User: A tryptophan sits among leucines and arginines at this site on a MarR family transcriptional regulator from Pseudomonadota. How does a 64-residue minibinder meet it?

Target: MPTPSDSQLMATTANLMVLSRAYRGAADKALVDYGLSQATAWPVILAGRLGDGVRQGALAEALGVEGPSLVRVLDQLVAAGLMERREDPHDRRARTLHLTEAGHALRAQVEDVLVELRRRIFNGISESDLEACLRVFDAMKVSLGRSGAGAQEDARP

Starting binder: MTEEEREEERARINREMQDLIEEAGFTPEEREFVMWFLLEMPTDTEEALEQLRALIEEFKEARQ

Reply: The structures and binding effects here are computed, not measured, and may be mistaken. The binder's first helix lies against the target's Leu50, Arg55 and Ala58. Its second helix sets Trp36 and Leu39 against that tryptophan, the target's Trp42, and forms salt bridges to the target's Arg24 and Glu61. Each candidate carries mutations in the binder and is compared with the reference, the best design so far.

User: What does valine in place of Met17, in the first helix, do?

Reply: Predicted binding is essentially unchanged. Both side chains only graze the target's Leu50, so there seems little to gain or lose, although the binder's Glu22 stops resting against the target's Arg55. The starting design remains the reference.

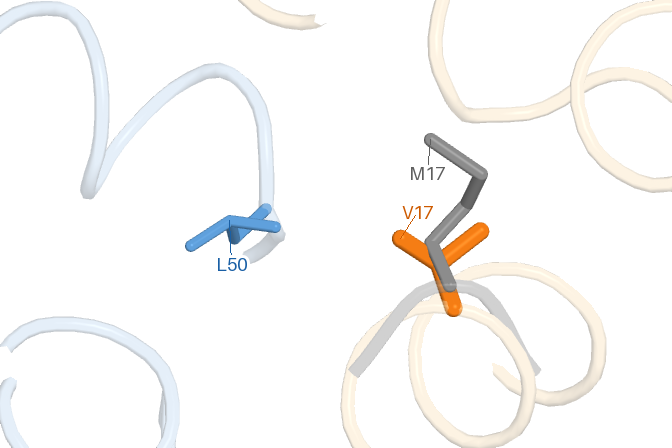
Valine in place of Met17 near the target's Leu50, with the old side chain gray, the new one orange and target residues blue. These views use one predicted model apiece and draw its polar contacts as dashes; the text goes by what most predictions agree on, which may be fewer bonds.

User: And asparagine in place of Glu40, in the second helix?

Reply: Predicted affinity rises, and this becomes the reference. Glutamate lies against the target's Tyr23, hydrogen-bonds to it and pairs with the target's Arg118. The shorter, neutral asparagine keeps only the hydrogen bond, so the contacts do not explain the gain.

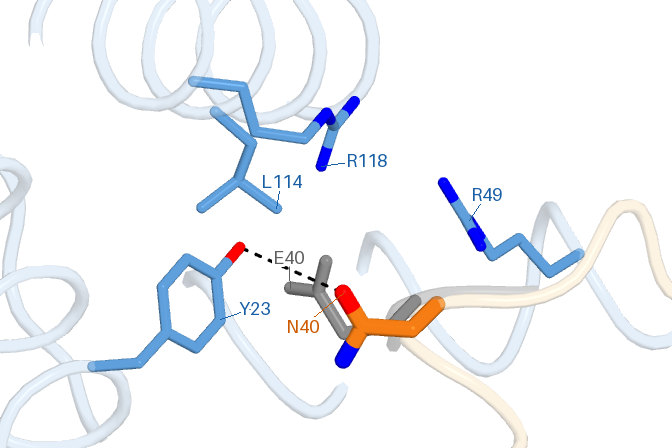
Asparagine in place of Glu40, with the target's Tyr23 and Arg118.

User: What about isoleucine in place of Arg15, arginine in place of Gln18, alanine in place of Arg31 and glutamine in place of Asn40?

Reply: Predicted binding is greatly reduced, and no reliable bound arrangement emerges. In the reference, which stays, Gln18 hydrogen-bonds to the target's backbone at Leu50 and Arg55, while Arg31 pairs with the target's Glu61. Losing these may matter, but no single mutation can be blamed.

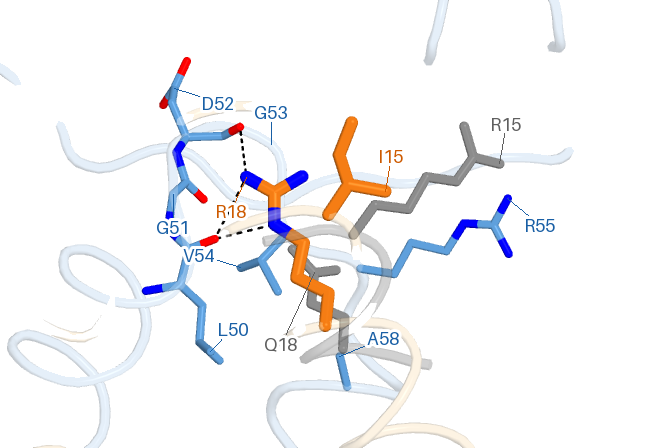
Arginine in place of Gln18 and isoleucine in place of Arg15, with the target's Leu50, Val54 and Arg55.

User: How about lysine in place of Arg31 with aspartate in place of Trp36?

Reply: This candidate is predicted to bind more weakly and is dropped. Lysine preserves the salt bridge to the target's Glu61. Aspartate pairs with the target's Arg24 but gives up tryptophan's broad coverage of the target's Tyr23, Arg24, Ala27 and Trp42. The missing ring is the likelier cause, though it is not isolated here.

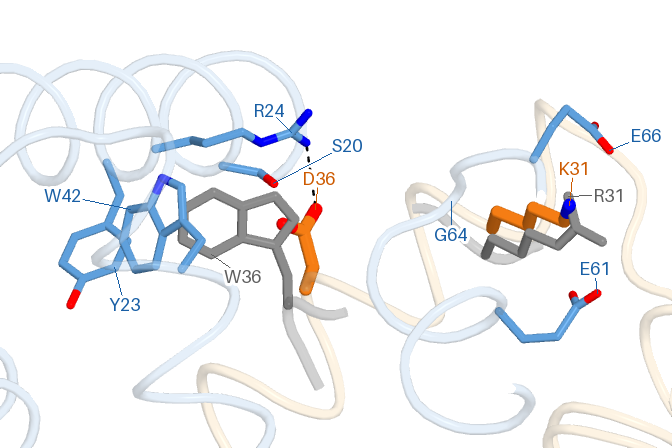
Lysine in place of Arg31 and aspartate in place of Trp36, with the target's Arg24, Trp42 and Glu61.

User: What happens with alanine in place of Glu22, in the first helix?

Reply: Predicted affinity falls, so glutamate stays. It forms a salt bridge with the target's Arg55 and covers the target's Gly57 and Ala58. Alanine reaches only Ala58, and its methyl group is probably too small for this patch.

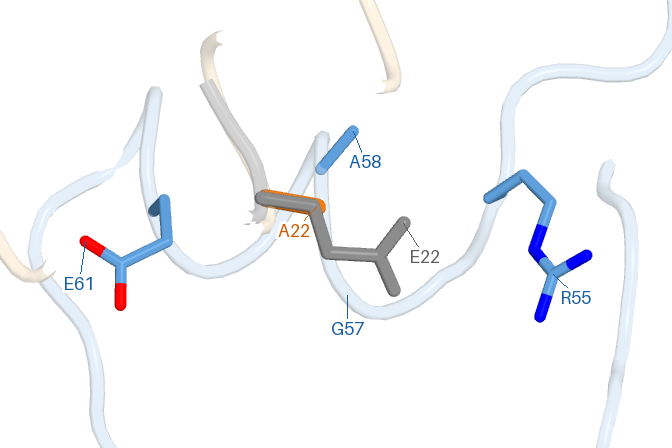
Alanine in place of Glu22, with the target's Arg55, Gly57 and Ala58.

User: And tyrosine in place of Leu39?

Reply: It is predicted to bind far more weakly, and leucine stays. Leucine nestles among the target's Trp42, Ile45 and Leu46; tyrosine keeps Trp42 but exchanges the other two for the target's Leu114. Despite new contacts with the target's Glu61, the binder's Trp36 leaves Trp42 and its Asn40 loses its hydrogen bond, suggesting that the bulky ring displaces the helix.

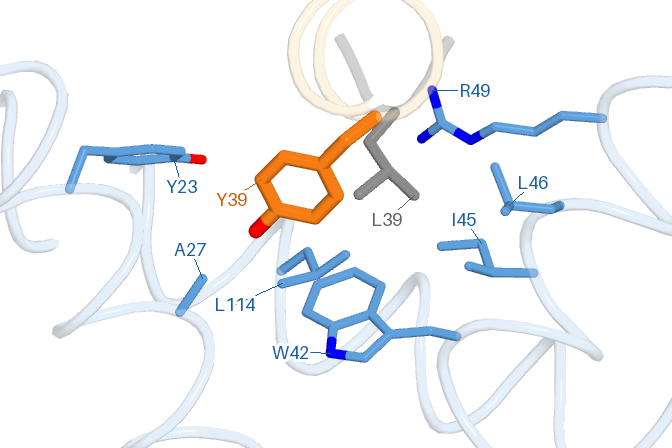
Tyrosine in place of Leu39, with the target's Trp42, Ile45, Leu46 and Leu114.

User: What does isoleucine in place of Met17 give?

Reply: Predicted binding is reduced, and the reference holds. Like methionine, isoleucine only brushes the target's Leu50, but the binder's Ile21 now loses contact with that leucine. The cost may be indirect; branching near the backbone cannot alone explain it, since valine is tolerated.

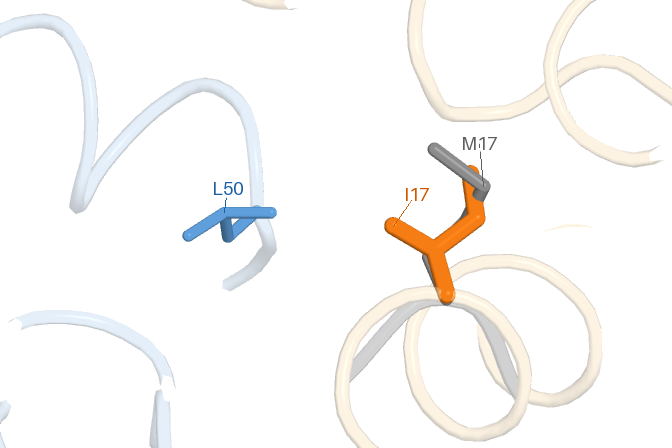
Isoleucine in place of Met17, near the target's Leu50.

User: Suppose there is arginine in place of Asn14, valine in place of Ile21, lysine in place of Arg31 and proline in place of Leu38?

Reply: Predicted affinity falls steeply, the binder's placement becomes uncertain, and nothing is kept. In the reference, Leu38 touches the target's Leu46, and its backbone hydrogen-bonds to the target's Arg49. Proline could distort this helical stretch, although the other mutations may contribute.

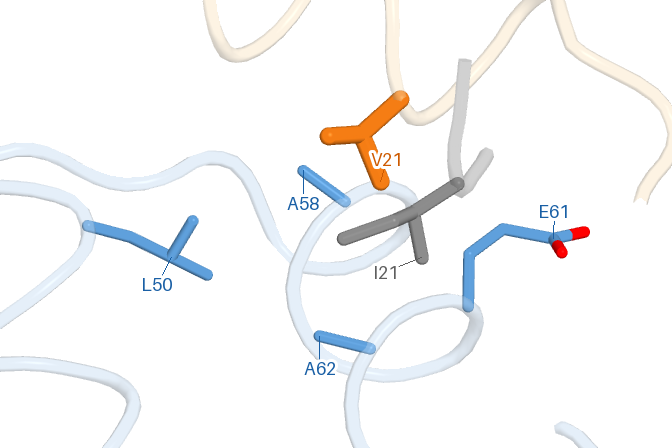
Valine in place of Ile21, with the target's Leu50, Ala58 and Glu61.

User: How does isoleucine in place of Glu22 fare?

Reply: Predicted affinity stays about level, so the reference keeps glutamate. Isoleucine cannot form the salt bridge, yet it lies against the target's Arg55, Gly57 and Ala58. Taken with alanine's result, this suggests that covering the patch can compensate for losing the charge.

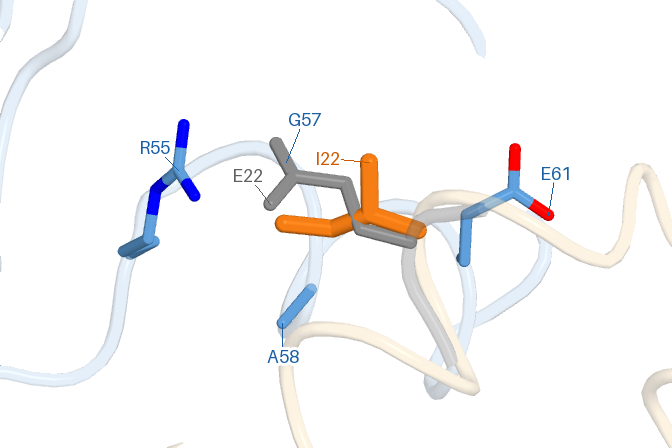
Isoleucine in place of Glu22, with the target's Arg55, Gly57 and Ala58.

User: What of asparagine in place of Asp19, arginine in place of Glu22, proline in place of Arg31 and glutamate in place of Leu38?

Reply: This candidate is predicted to bind much more weakly, lacks a dependable docked position and is discarded. It removes both acidic partners of the target's Arg55, puts proline in a helix and brings charge to where leucine meets the target's Leu46. Any of these could hurt.

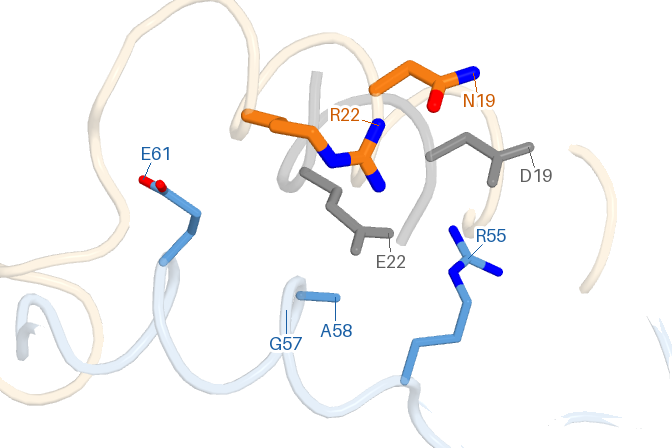
Arginine in place of Glu22 and asparagine in place of Asp19, overlaid on the reference's pose beside the target's Arg55 and Ala58.

User: And phenylalanine in place of Leu39?

Reply: Predicted binding is reduced, so leucine remains. On the target, phenylalanine keeps Trp42 and Ile45 but trades Leu46 for Leu114. The binder's Asn40 again loses its hydrogen bond. Both rings seem to fit poorly, with tyrosine's hydroxyl perhaps adding to the penalty.

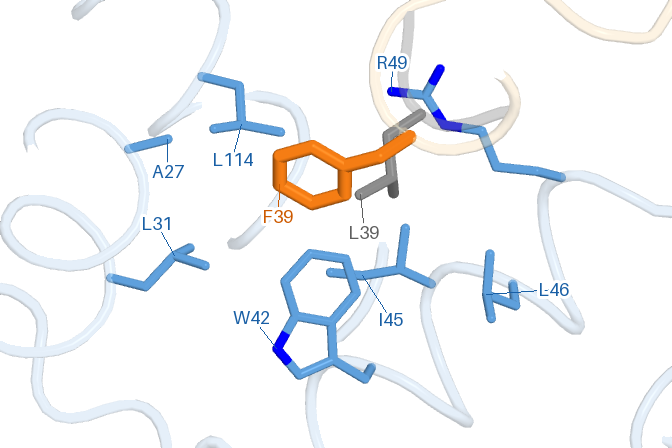
Phenylalanine in place of Leu39, with the target's Trp42, Ile45, Leu46 and Leu114.

User: What about tyrosine in place of Asn14, in the first helix?

Reply: This candidate is predicted to bind more tightly and becomes the reference. Both residues rest on the target's Leu50 and Gly51, but the ring plausibly covers them better. Elsewhere, the binder's Met35 and Leu38 gain contact with the target's Leu46 and Leu50 respectively, and its Leu39 backbone hydrogen-bonds to the target's Arg118.

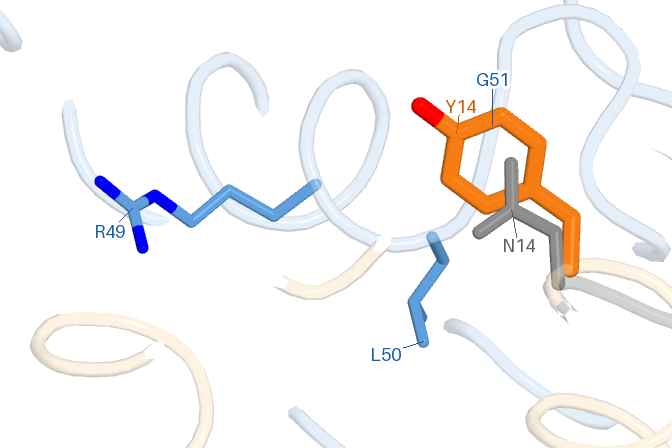
Tyrosine in place of Asn14, with the target's Leu50 and Gly51.

User: What follows from lysine in place of Arg31, glutamate in place of Phe33, isoleucine in place of Leu39 and leucine in place of Glu47?

Reply: Predicted binding is improved, and all four enter the reference. Glu33 pairs with the target's Arg24, whereas phenylalanine has no lasting contact. Lys31 retains the bridge to the target's Glu61, Ile39 keeps the target's Trp42 but loses its Ile45, and position 47, in the binder's third helix, stays off the interface. The new salt bridge may help, but its share is unknown.

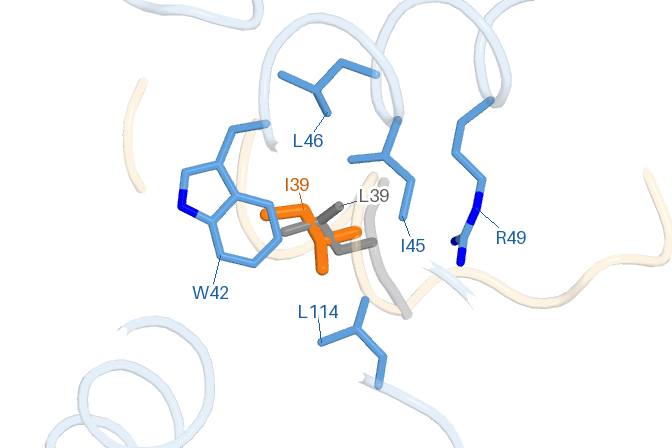
Isoleucine in place of Leu39, with the target's Trp42, Ile45 and Arg49.

User: How about alanine in place of Tyr14 with leucine in place of Ile21?

Reply: Predicted affinity falls, and neither is kept. Alanine hardly reaches the target's Leu50 and Gly51. Leucine holds on to Leu50 but loses isoleucine's contacts with the target's Ala58 and Glu61, and the binder's Lys31 loses its salt bridge. Both mutations may loosen the first helix's fit.

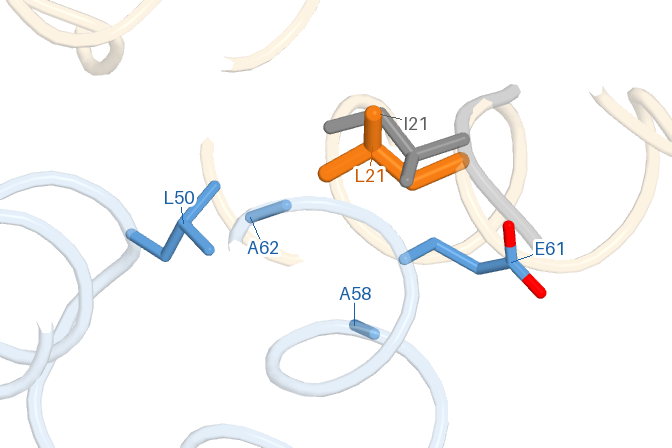
Leucine in place of Ile21, with the target's Leu50, Ala58 and Glu61.

User: And leucine in place of Phe26, aspartate in place of Glu33, glutamate in place of Trp36 and lysine in place of Arg53?

Reply: The combination is predicted to bind more weakly, so the reference stands. The shorter Asp33 loses the bridge to the target's Arg24; Glu36 forms one but sacrifices tryptophan's packing. Binder positions 26 and 53 make little or no contact either way. Again, a charge pair seems a poor substitute for the ring, though the effects are entangled.

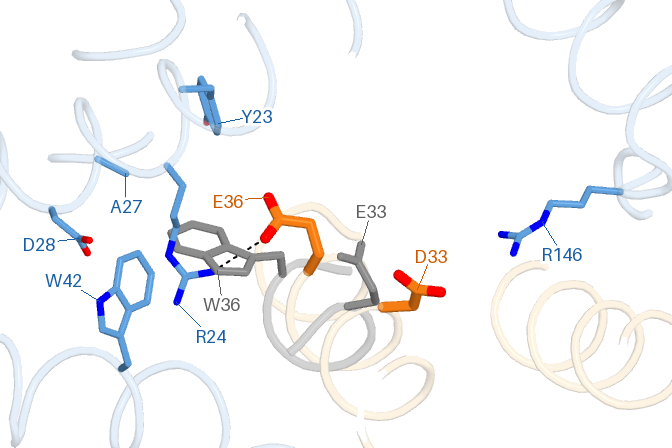
Glutamate in place of Trp36 and aspartate in place of Glu33, with the target's Tyr23, Arg24 and Trp42.

User: What does aspartate in place of Glu58, in the third helix, do?

Reply: Predicted binding is about the same, and glutamate stays. Neither acid has a persistent target contact in this comparison, which probably explains why length matters little.

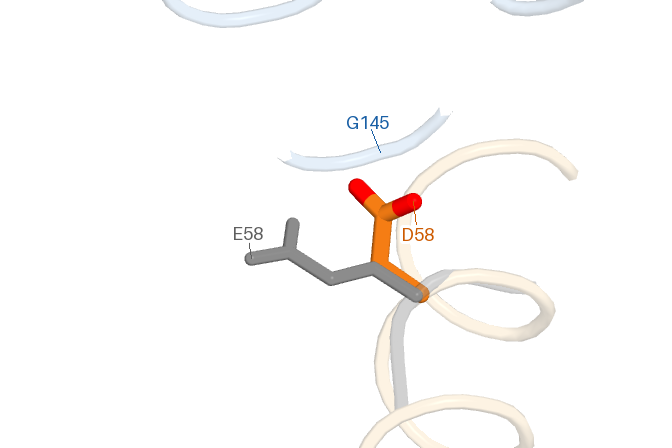
Aspartate in place of Glu58, with the target's Gly145.

User: And asparagine in place of Ile21?

Reply: Predicted affinity falls sharply, leaving no trustworthy model of the complex. Isoleucine, which is retained, sits against the target's Leu50, Ala58 and Glu61. A polar amide probably suits that sheltered spot badly, and asparagine may also weaken the helix.

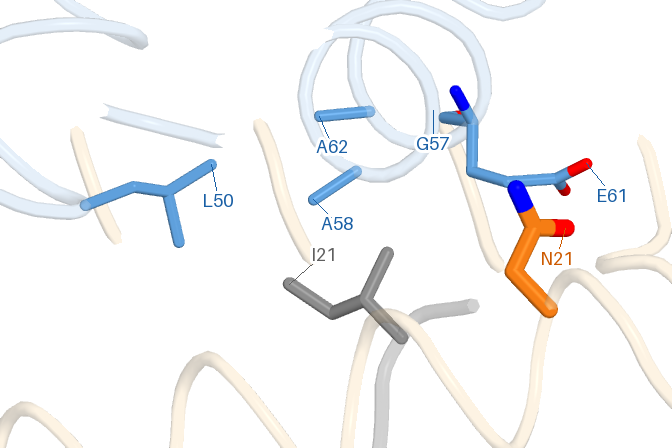
Asparagine in place of Ile21, overlaid on the reference's pose beside the target's Leu50, Ala58 and Glu61.

User: What about leucine in place of Phe26 with leucine in place of Ile39?

Reply: Predicted affinity rises, making this the reference. The restored Leu39 adds the target's Ile45 and Leu46 to its contact with Trp42, while binder position 26, in a loop, still just skims the target's Glu61. The binder's Ile21 loses the target's Leu50 and Ala58. Fuller packing by Leu39 is a plausible explanation, but the two mutations are not separated.

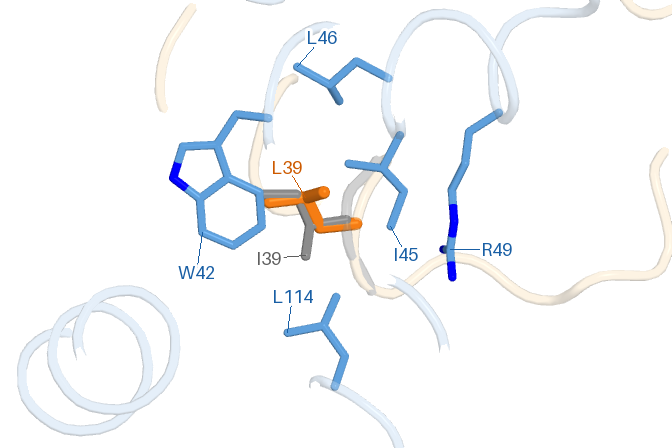
Leucine in place of Ile39, with the target's Trp42, Ile45 and Leu46.

User: Which design is best overall?

Reply: This latest reference, which is predicted to bind far more tightly than the start. It differs by Tyr14, Leu26, Lys31, Glu33, Asn40 and Leu47.

Final binder: MTEEEREEERARIYREMQDLIEEAGLTPEEKEEVMWFLLNMPTDTELALEQLRALIEEFKEARQ

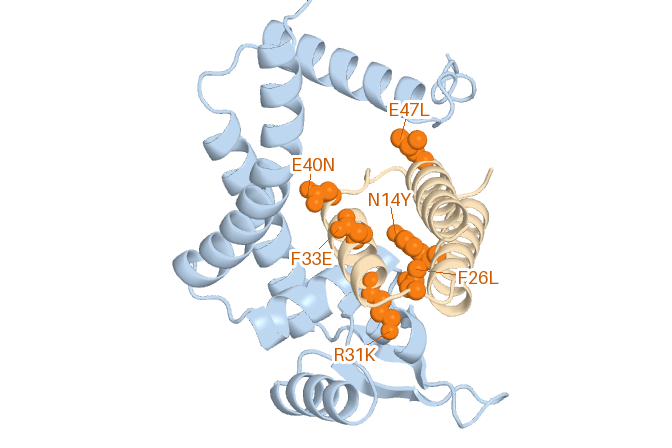
The whole final complex, with the target pale blue, the binder pale orange and side chains that differ from the start as orange spheres.

User: So what does this target want from a binder?

Reply: The predictions favor a closely fitted nonpolar center. On the binder's second helix, that means a broad ring at Trp36 and leucine at 39 against the target's Trp42, with Met35 and Leu38 covering the target's Leu46. The backbone at binder positions 38 and 39 hydrogen-bonds to the target's Arg49, and asparagine is preferred to glutamate at 40, beside the target's Tyr23.

On the first helix, they favor tyrosine at 14, isoleucine at 21 and glutamate or isoleucine over alanine at 22, with Gln18 reaching the target's backbone. Around the edge, charges are complementary: the binder's Asp19 and Glu22 face the target's Arg55, its Glu32 and Glu33 face the target's Arg24, and its Lys31 faces the target's Glu61 and Glu66.

In the binder, the predictions argue against phenylalanine or tyrosine at 39, asparagine at 21 and isoleucine at 17. Acids at 36 and prolines in the second helix also look unfavorable, though that evidence comes only from combined mutations.